# Side-chain substitutions in a minibinder against a bacterial DUF721 domain-containing protein

The target, a DUF721 domain-containing protein: MSTPKPLAHYLQILLDERGLRTKLDEARVPEVAREVLGPAVIRRLDMLDFHNGELILRCHSPIWRIELRLRAEHIRHRINERFGREIIRAVSVL

The starting design, an 85-residue minibinder: NEEDLSEDEQIALAKRRRRQRKLDLLAQLNKELPKVAKKKIAKEAREEGGGEAEAEAEAARNFAALQRQFRAWQADLHERLVVLQ

The predicted pose of the binder on its target:
Amino acid sequence: MSTPKPLAHYLQILLDERGLRTKLDEARVPEVAREVLGPAVIRRLDMLDFHNGELILRCHSPIWRIELRLRAEHIRHRINERFGREIIRAVSVL
Amino acid sequence: NEEDLSEDEQIALAKRRRRQRKLDLLAQLNKELPKVAKKKIAKEAREEGGGEAEAEAEAARNFAALQRQFRAWQADLHERLVVLQ
């Protein structure tokens, strides 16, 4: 008689067999991005979205757009580190 | 073409796409996880070396236990992906 395995075990199998890990990770990108950016930056954004490997930040403030563009590669790296892989291929500041 | 949309329309489209992707993911997980789990639980029970009837009963118990965990997890995941995050 075997001991029941936890849900996480079967979820891991599903993610591997059906290729859903990328989908799950992509659904979590906005949450992780908000954690990386912090509330001060988030208040300046009109939109934060992730689509087709691209993190899209819309910001009306010209000064903040310049700052975010200068830090874009750092932001991409920090978020990708949280996922342990390159889920974000580009950051666009609009 | 998205580039022809006003700024407000682009923001609304992005929000709708984000929400739809989360809903699609939840639907796919709800559909597929029980299928994968049922198959694996049955295989694990047969590998325990018991008779066929014993393996079937064990698999049924283990699947029922998983179903309870799954329902709790679905509520939490919906909260985290759709409502709160």

The site runs from the target's N-terminal loop into a helical region, where L7, Y10, L11, I13, L14, L20 and L24 form a largely hydrophobic surface bordered by charged residues. It extends to strands carrying M47, D49 and R58. The binder meets this site with two helices.

All structures and binding outcomes here are computed, and none comes from an experiment. Each step alters the working design, meaning the best binder so far, and is compared with it. Substituted positions always belong to the binder.

## Step 1. Positions 11 and 25

Substituting I to H at position 11 and L to W at position 25 is expected to reduce affinity. Originally, I11 rests on target M47, and L25 on target K23 and L24. The variant cannot be placed reliably, so its contacts are unknown. Histidine's polarity or tryptophan's bulk may disturb this packing.

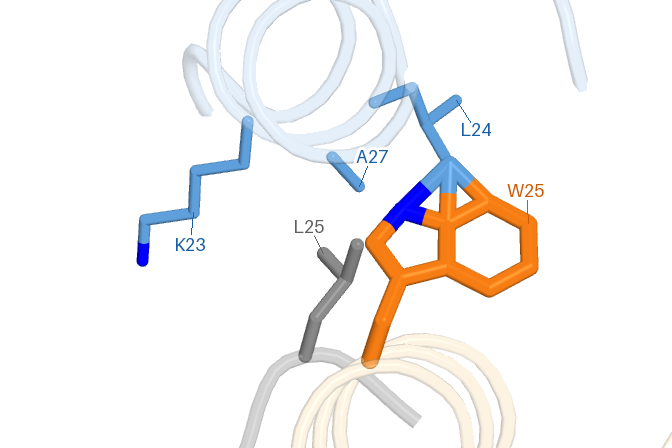
L to W at position 25, with the old side chain gray, the new one orange, and target K23, L24 and A27 blue. Only one of the repeated predictions is pictured each time, with dashes for its possible hydrogen bonds; the description keeps to bonds found in a majority of the models.

## Step 2. Positions 7 and 44

With E to A at position 7 and E to M at position 44, computed binding goes down. Binder E7 forms a salt bridge with target R58, while E44 pairs with target K5 and hydrogen-bonds to target H9 and Y10. No dependable pose emerges, but neither replacement can form a salt bridge, which may explain the loss.

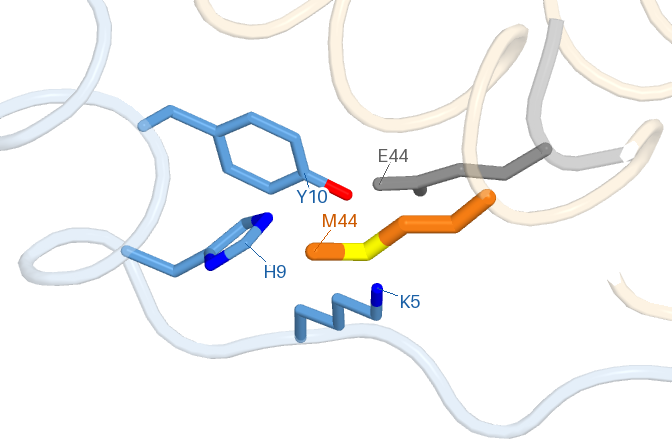
E to M at position 44, overlaid on the earlier pose, with target K5, H9 and Y10.

## Step 3. Position 33

A single substitution, L to K at position 33, underperforms in silico. The leucine lies among target L7, Y10 and L14. The variant's placement is uncertain, but burying a charge among these side chains is probably costly.

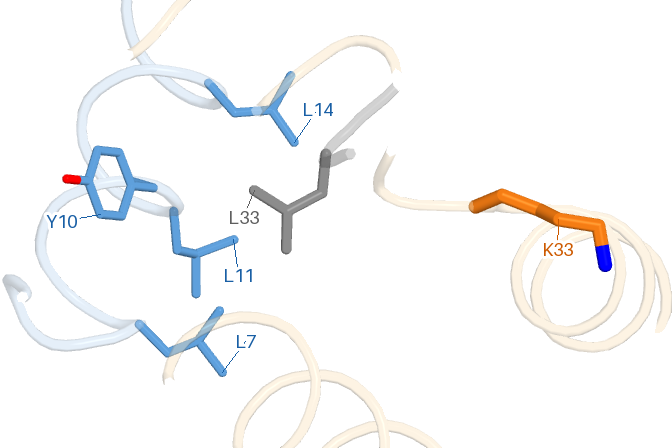
L to K at position 33, overlaid on the earlier pose, with target L7, Y10, L11 and L14.

## Step 4. Positions 25 and 44

Combining L to E at position 25 with E to Q at position 44 is expected to hurt, and the starting sequence remains the working design. Glutamate replaces a hydrophobic partner of target K23 and L24, while glutamine lacks the charge that pairs with target K5. Either could matter, though the modelled complex is too uncertain to show new contacts.

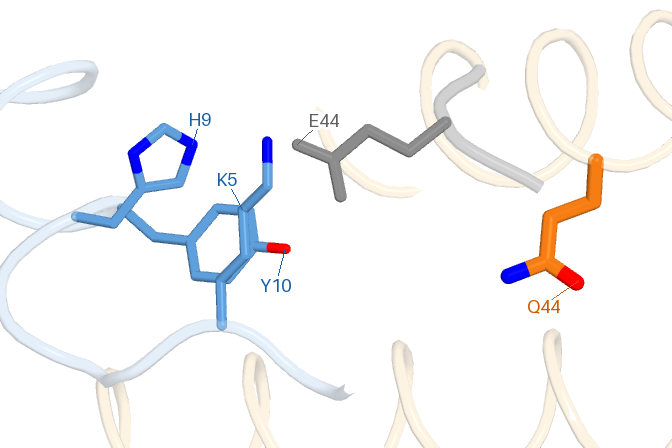
E to Q at position 44, overlaid on the earlier pose, with target K5, H9 and Y10.

## Step 5. Positions 40 and 66

Together, K to E at position 40 and L to F at position 66 are expected to enhance affinity, and both enter the working design. F66 keeps leucine's contacts with target L7 and Y10, and its ring may fill the space better. E40 still lies against target Y10 and I13, but trades a salt bridge with target E17 for an apparently unfavorable like-charge approach. This step cannot separate the two effects.

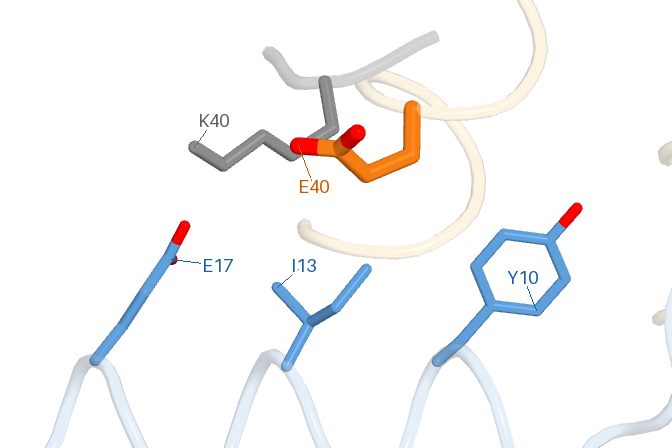
K to E at position 40, with target Y10, I13 and E17.

## Step 6. Positions 69 and 81

After Q to M at position 69 and L to A at position 81, computed binding falls. Methionine still touches target P6 but cannot reproduce glutamine's hydrogen bonds to the backbone of target K5 and L7. Alanine loses leucine's contact with target A27 and R28. New contacts with the target's strands apparently do not compensate.

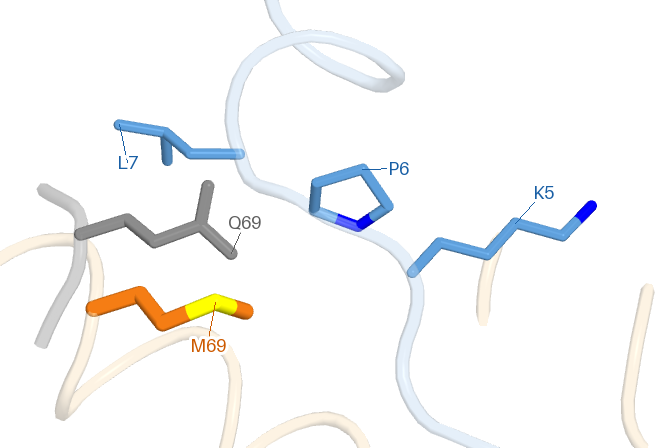
Q to M at position 69, with target K5, P6 and L7.

## Step 7. Positions 37 and 44

The variant with A to F at position 37 and E to I at position 44 underperforms in silico. F37 meets target Y10, as alanine does, but I44 gives up glutamate's interactions with target K5 and Y10. Binder I41 also loses that tyrosine, suggesting disturbed packing around it.

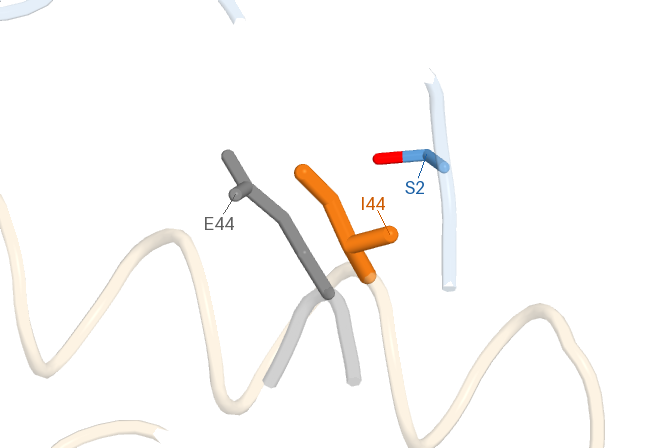
E to I at position 44, with the earlier binder overlaid on the new pose and target S2 shown.

## Step 8. Positions 14 and 29

Substituting A to E at position 14 and L to V at position 29 is expected to reduce affinity. Position 14 only grazes target M47 and D49 in either form. V29 settles against target L14, which leucine merely brushes, while binder E44 loses its packing against target Y10. These small shifts do not clearly explain the result.

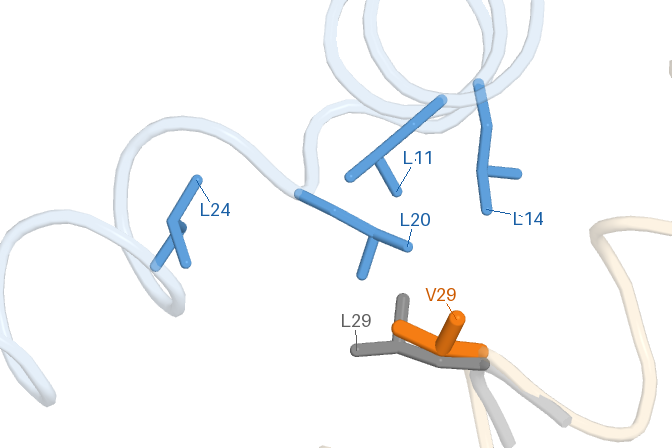
L to V at position 29, with target L11, L14, L20 and L24.

## Step 9. Positions 28 and 81

With Q to V at position 28 and L to Y at position 81, computed binding goes down. Valine preserves the contact with target L20, but tyrosine does not take leucine's place against target A27 and R28. As in step 6, losing that packing may contribute.

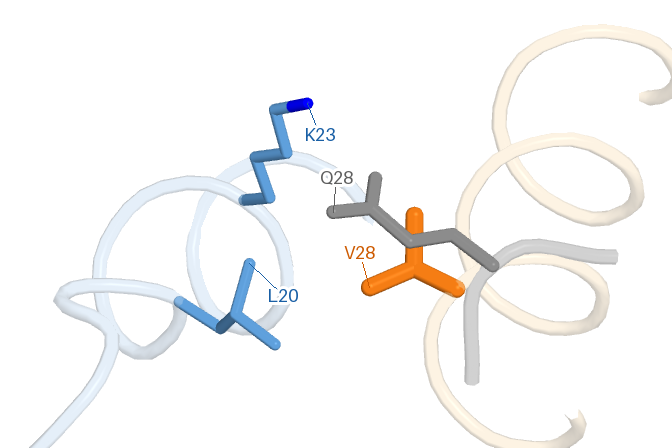
Q to V at position 28, with target L20 and K23.

## Step 10. Positions 44 and 66

Pairing E to R at position 44 with F to K at position 66 is expected to hurt severely. No reliable pose results. Judging from the old contacts, arginine would face the like charge of target K5, and lysine would bring a charge against target L7 and Y10.

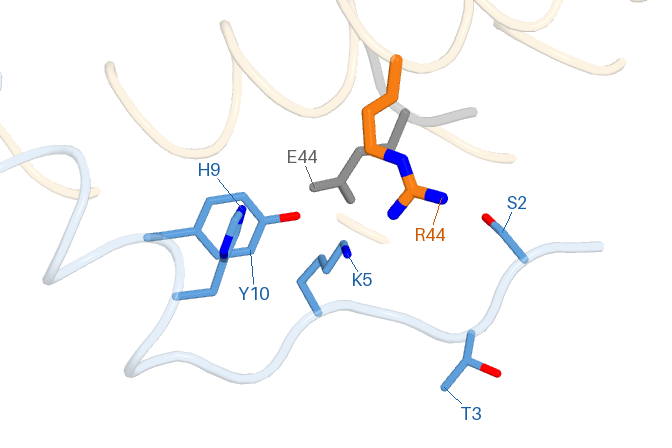
E to R at position 44, with target S2, T3, K5, H9 and Y10.

## Step 11. Positions 36 and 62

The combination of V to F at position 36 and N to Q at position 62 underperforms in silico. F36 retains target I13 and L14 and also reaches target E17. Q62 stays against target P4, with its hydrogen bond now going to the backbone of target S2. Nearby, binder E32 loses contact with target L14, perhaps through crowding, but the mixed gains and losses leave the cause unclear.

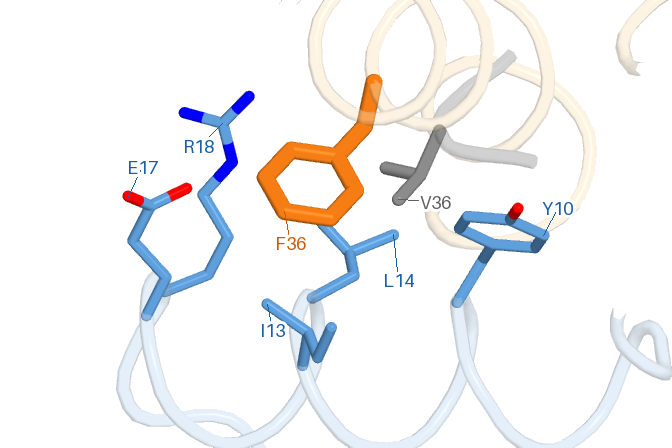
V to F at position 36, with target Y10, I13, L14, E17 and R18.

## Step 12. Position 39

The substitution K to R at position 39 is expected to help and is carried forward. Lysine scarcely reaches target E17, whereas arginine forms a salt bridge with it, plausibly through its longer reach and broad guanidinium group. Binder E32 also gains packing against target R18.

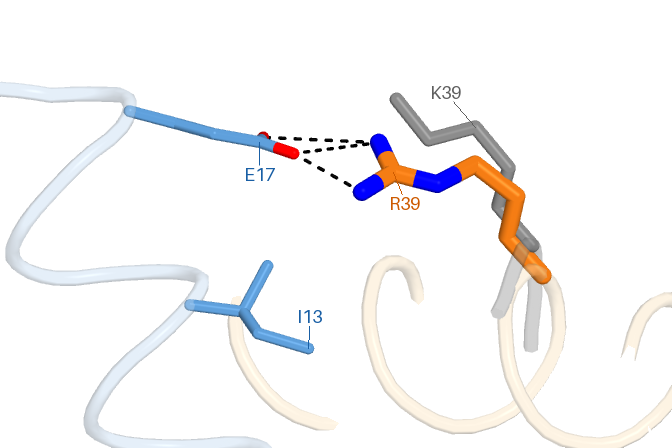
K to R at position 39, with target I13 and E17.

## Step 13. Positions 25 and 40

With L to F at position 25 and E to L at position 40, computed binding drops sharply. F25 keeps target K23 and L24, and L40 keeps target Y10 and I13, so local packing does not explain the drop. Elsewhere, binder E44 loses its hydrogen bond to target Y10, and binder E32 its packing against target R18.

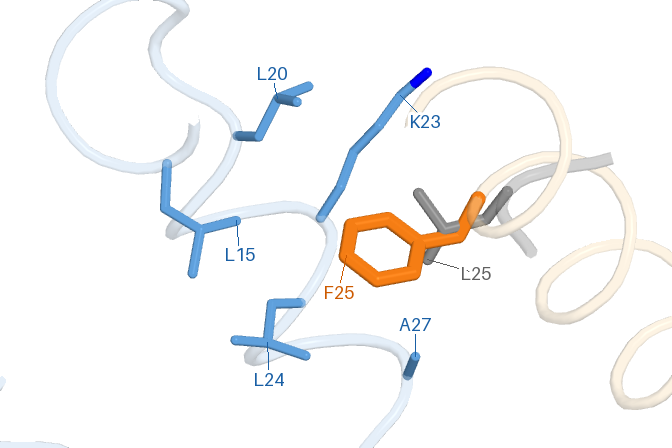
L to F at position 25, with target L15, L20, K23, L24 and A27.

## Step 14. Positions 33 and 84

Substituting L to V at position 33 and L to W at position 84 is expected to reduce affinity greatly. L33 spans target L7, Y10, L11 and L14, but the shorter valine reaches only L14. Position 84 goes from grazing target R34 to having no stable partner. Taken with step 3, this suggests that position 33 needs both hydrophobicity and reach, although the tryptophan may share responsibility.

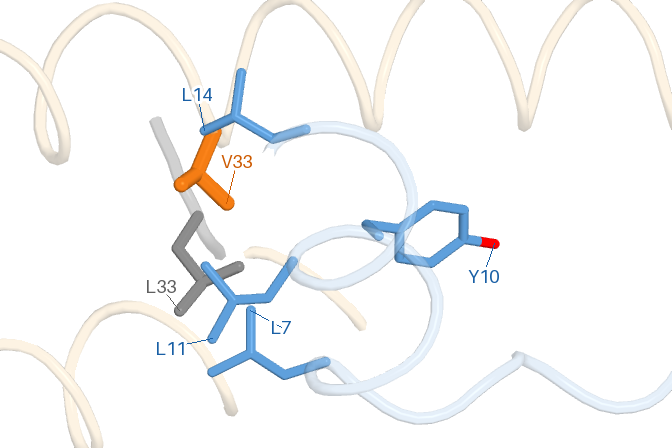
L to V at position 33, with target L7, Y10, L11 and L14.

## Step 15. Positions 39 and 62

The variant carrying R to H at position 39 and N to T at position 62 underperforms by a wide margin in silico. Histidine, shorter and mostly neutral, loses the salt bridge to target E17. Threonine loses the hydrogen bond to target S2 and the contact with target P4, and only brushes target Y10. Both sets of losses may contribute.

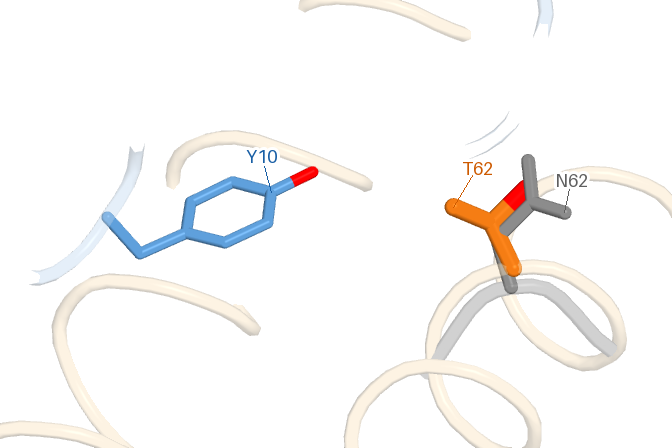
N to T at position 62, with the earlier binder overlaid on the new pose and target Y10 shown.

## Step 16. Position 40

Reverting E to K at position 40 lowers computed binding. Lysine contacts target Y10 and I13 as glutamate does, but does not recover its original salt bridge with target E17, perhaps because binder R39 now serves that role. Binder W73 and L81 also lose contact with target L11 and R28, respectively. Glutamate is thus preferred in this background, for reasons its own contacts do not reveal.

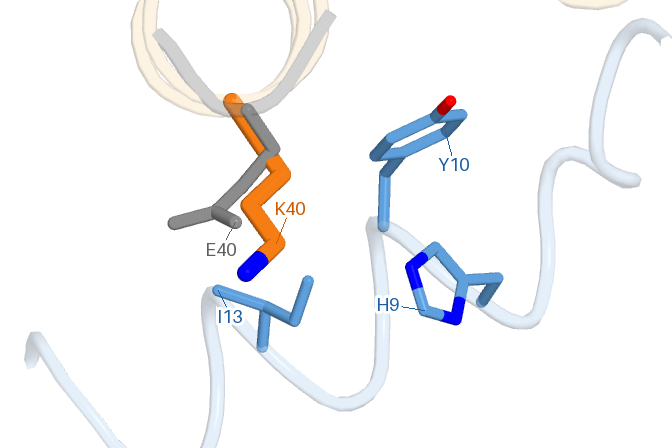
E to K at position 40, with the earlier binder overlaid on the new pose and target H9, Y10 and I13 shown.

## Step 17. Positions 22 and 72

With K to N at position 22 and A to V at position 72, computed binding goes up sharply, and both join the working design. The contacts offer little explanation: position 22 only skims target A27 before and after, and position 72 has no stable target partner. Elsewhere, binder Q10 gains a hydrogen bond to target R58, while binder N62 loses one to target S2. An indirect effect on how the helices sit is possible.

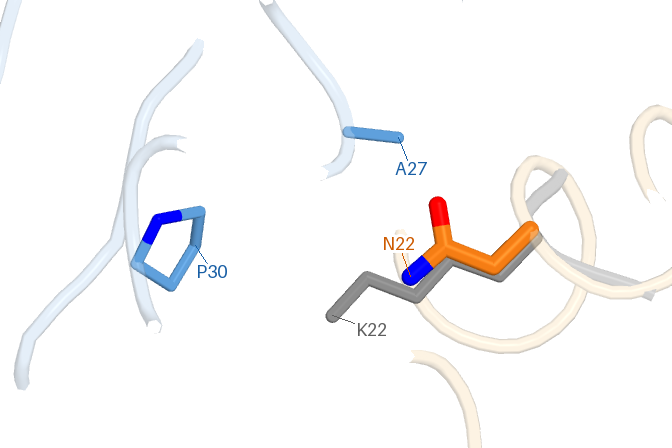
K to N at position 22, with target A27 and P30.

## Step 18. Positions 61 and 62

Substituting R to E at position 61 and N to M at position 62 leaves predicted affinity about the same, and neither is kept. Packing against target M1 and P4 is lost, as is the hydrogen bond from binder Q10 to target R58, suggesting that these contacts are dispensable in this background.

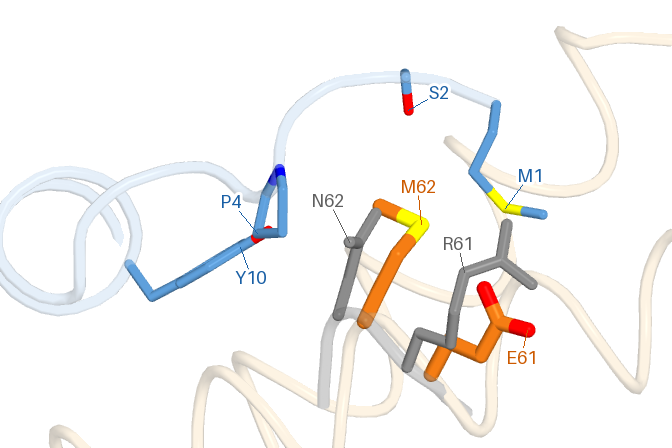
R to E at position 61 and N to M at position 62, with target M1, S2, P4 and Y10.

## Step 19. Positions 32 and 39

The pair E to R at position 32 and R to K at position 39 roughly matches the working design in silico and is not adopted. R32 still touches target L14 but now faces target R18 with a like charge, and K39 loses target E17. The contacts do not explain why two salt bridges can go at no evident cost, which cautions against crediting step 12 to its bridge alone.

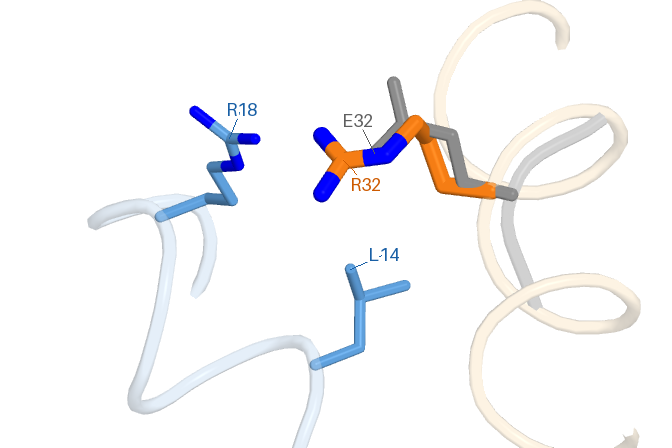
E to R at position 32, with target L14 and R18.

## The resulting design and what the target favors

The best design overall comes from step 17: NEEDLSEDEQIALAKRRRRQRNLDLLAQLNKELPKVAKREIAKEAREEGGGEAEAEAEAARNFAAFQRQFRVWQADLHERLVVLQ

It carries K to N at position 22, K to R at position 39, K to E at position 40, L to F at position 66 and A to V at position 72. It far outperforms the start in silico, and its interface is predicted with confidence.

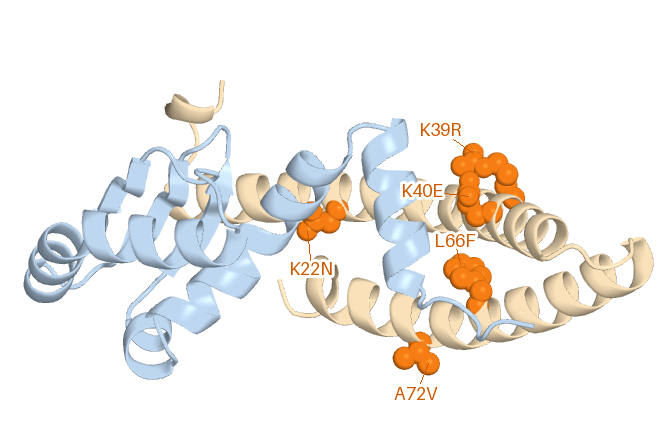
The final complex, with the target pale blue, the binder pale orange and side chains that differ from the start as orange spheres.

The predictions favor a binder that covers target L7, Y10, L11, I13 and L14 with hydrophobic side chains. Leucine at position 33 is the best-supported element, joined by binder V36, A37 and I41 and the aromatic F66, F70 and W73. Leucines at positions 25 and 81 extend the packing to target K23, L24, A27 and R28.

Around this core, the predictions favor glutamate at position 44 for target K5 and Y10, and glutamine at position 69 for the backbone of target L7. The evidence at positions 25, 44, 69 and 81 comes only from paired substitutions, whereas single substitutions support arginine at 39 and glutamate at 40 over lysine. Binder E7 and R18 supply salt bridges to target R58 and D49, and binder N22 and V72 are favored as a pair despite having little contact.

The changes to avoid, on this computed evidence, are lysine in the hydrophobic core, a shorter side chain at position 33, and replacement of binder L25, E44 or L81. Exposed charge pairs are a less reliable guide, since some can be lost with little change in predicted affinity.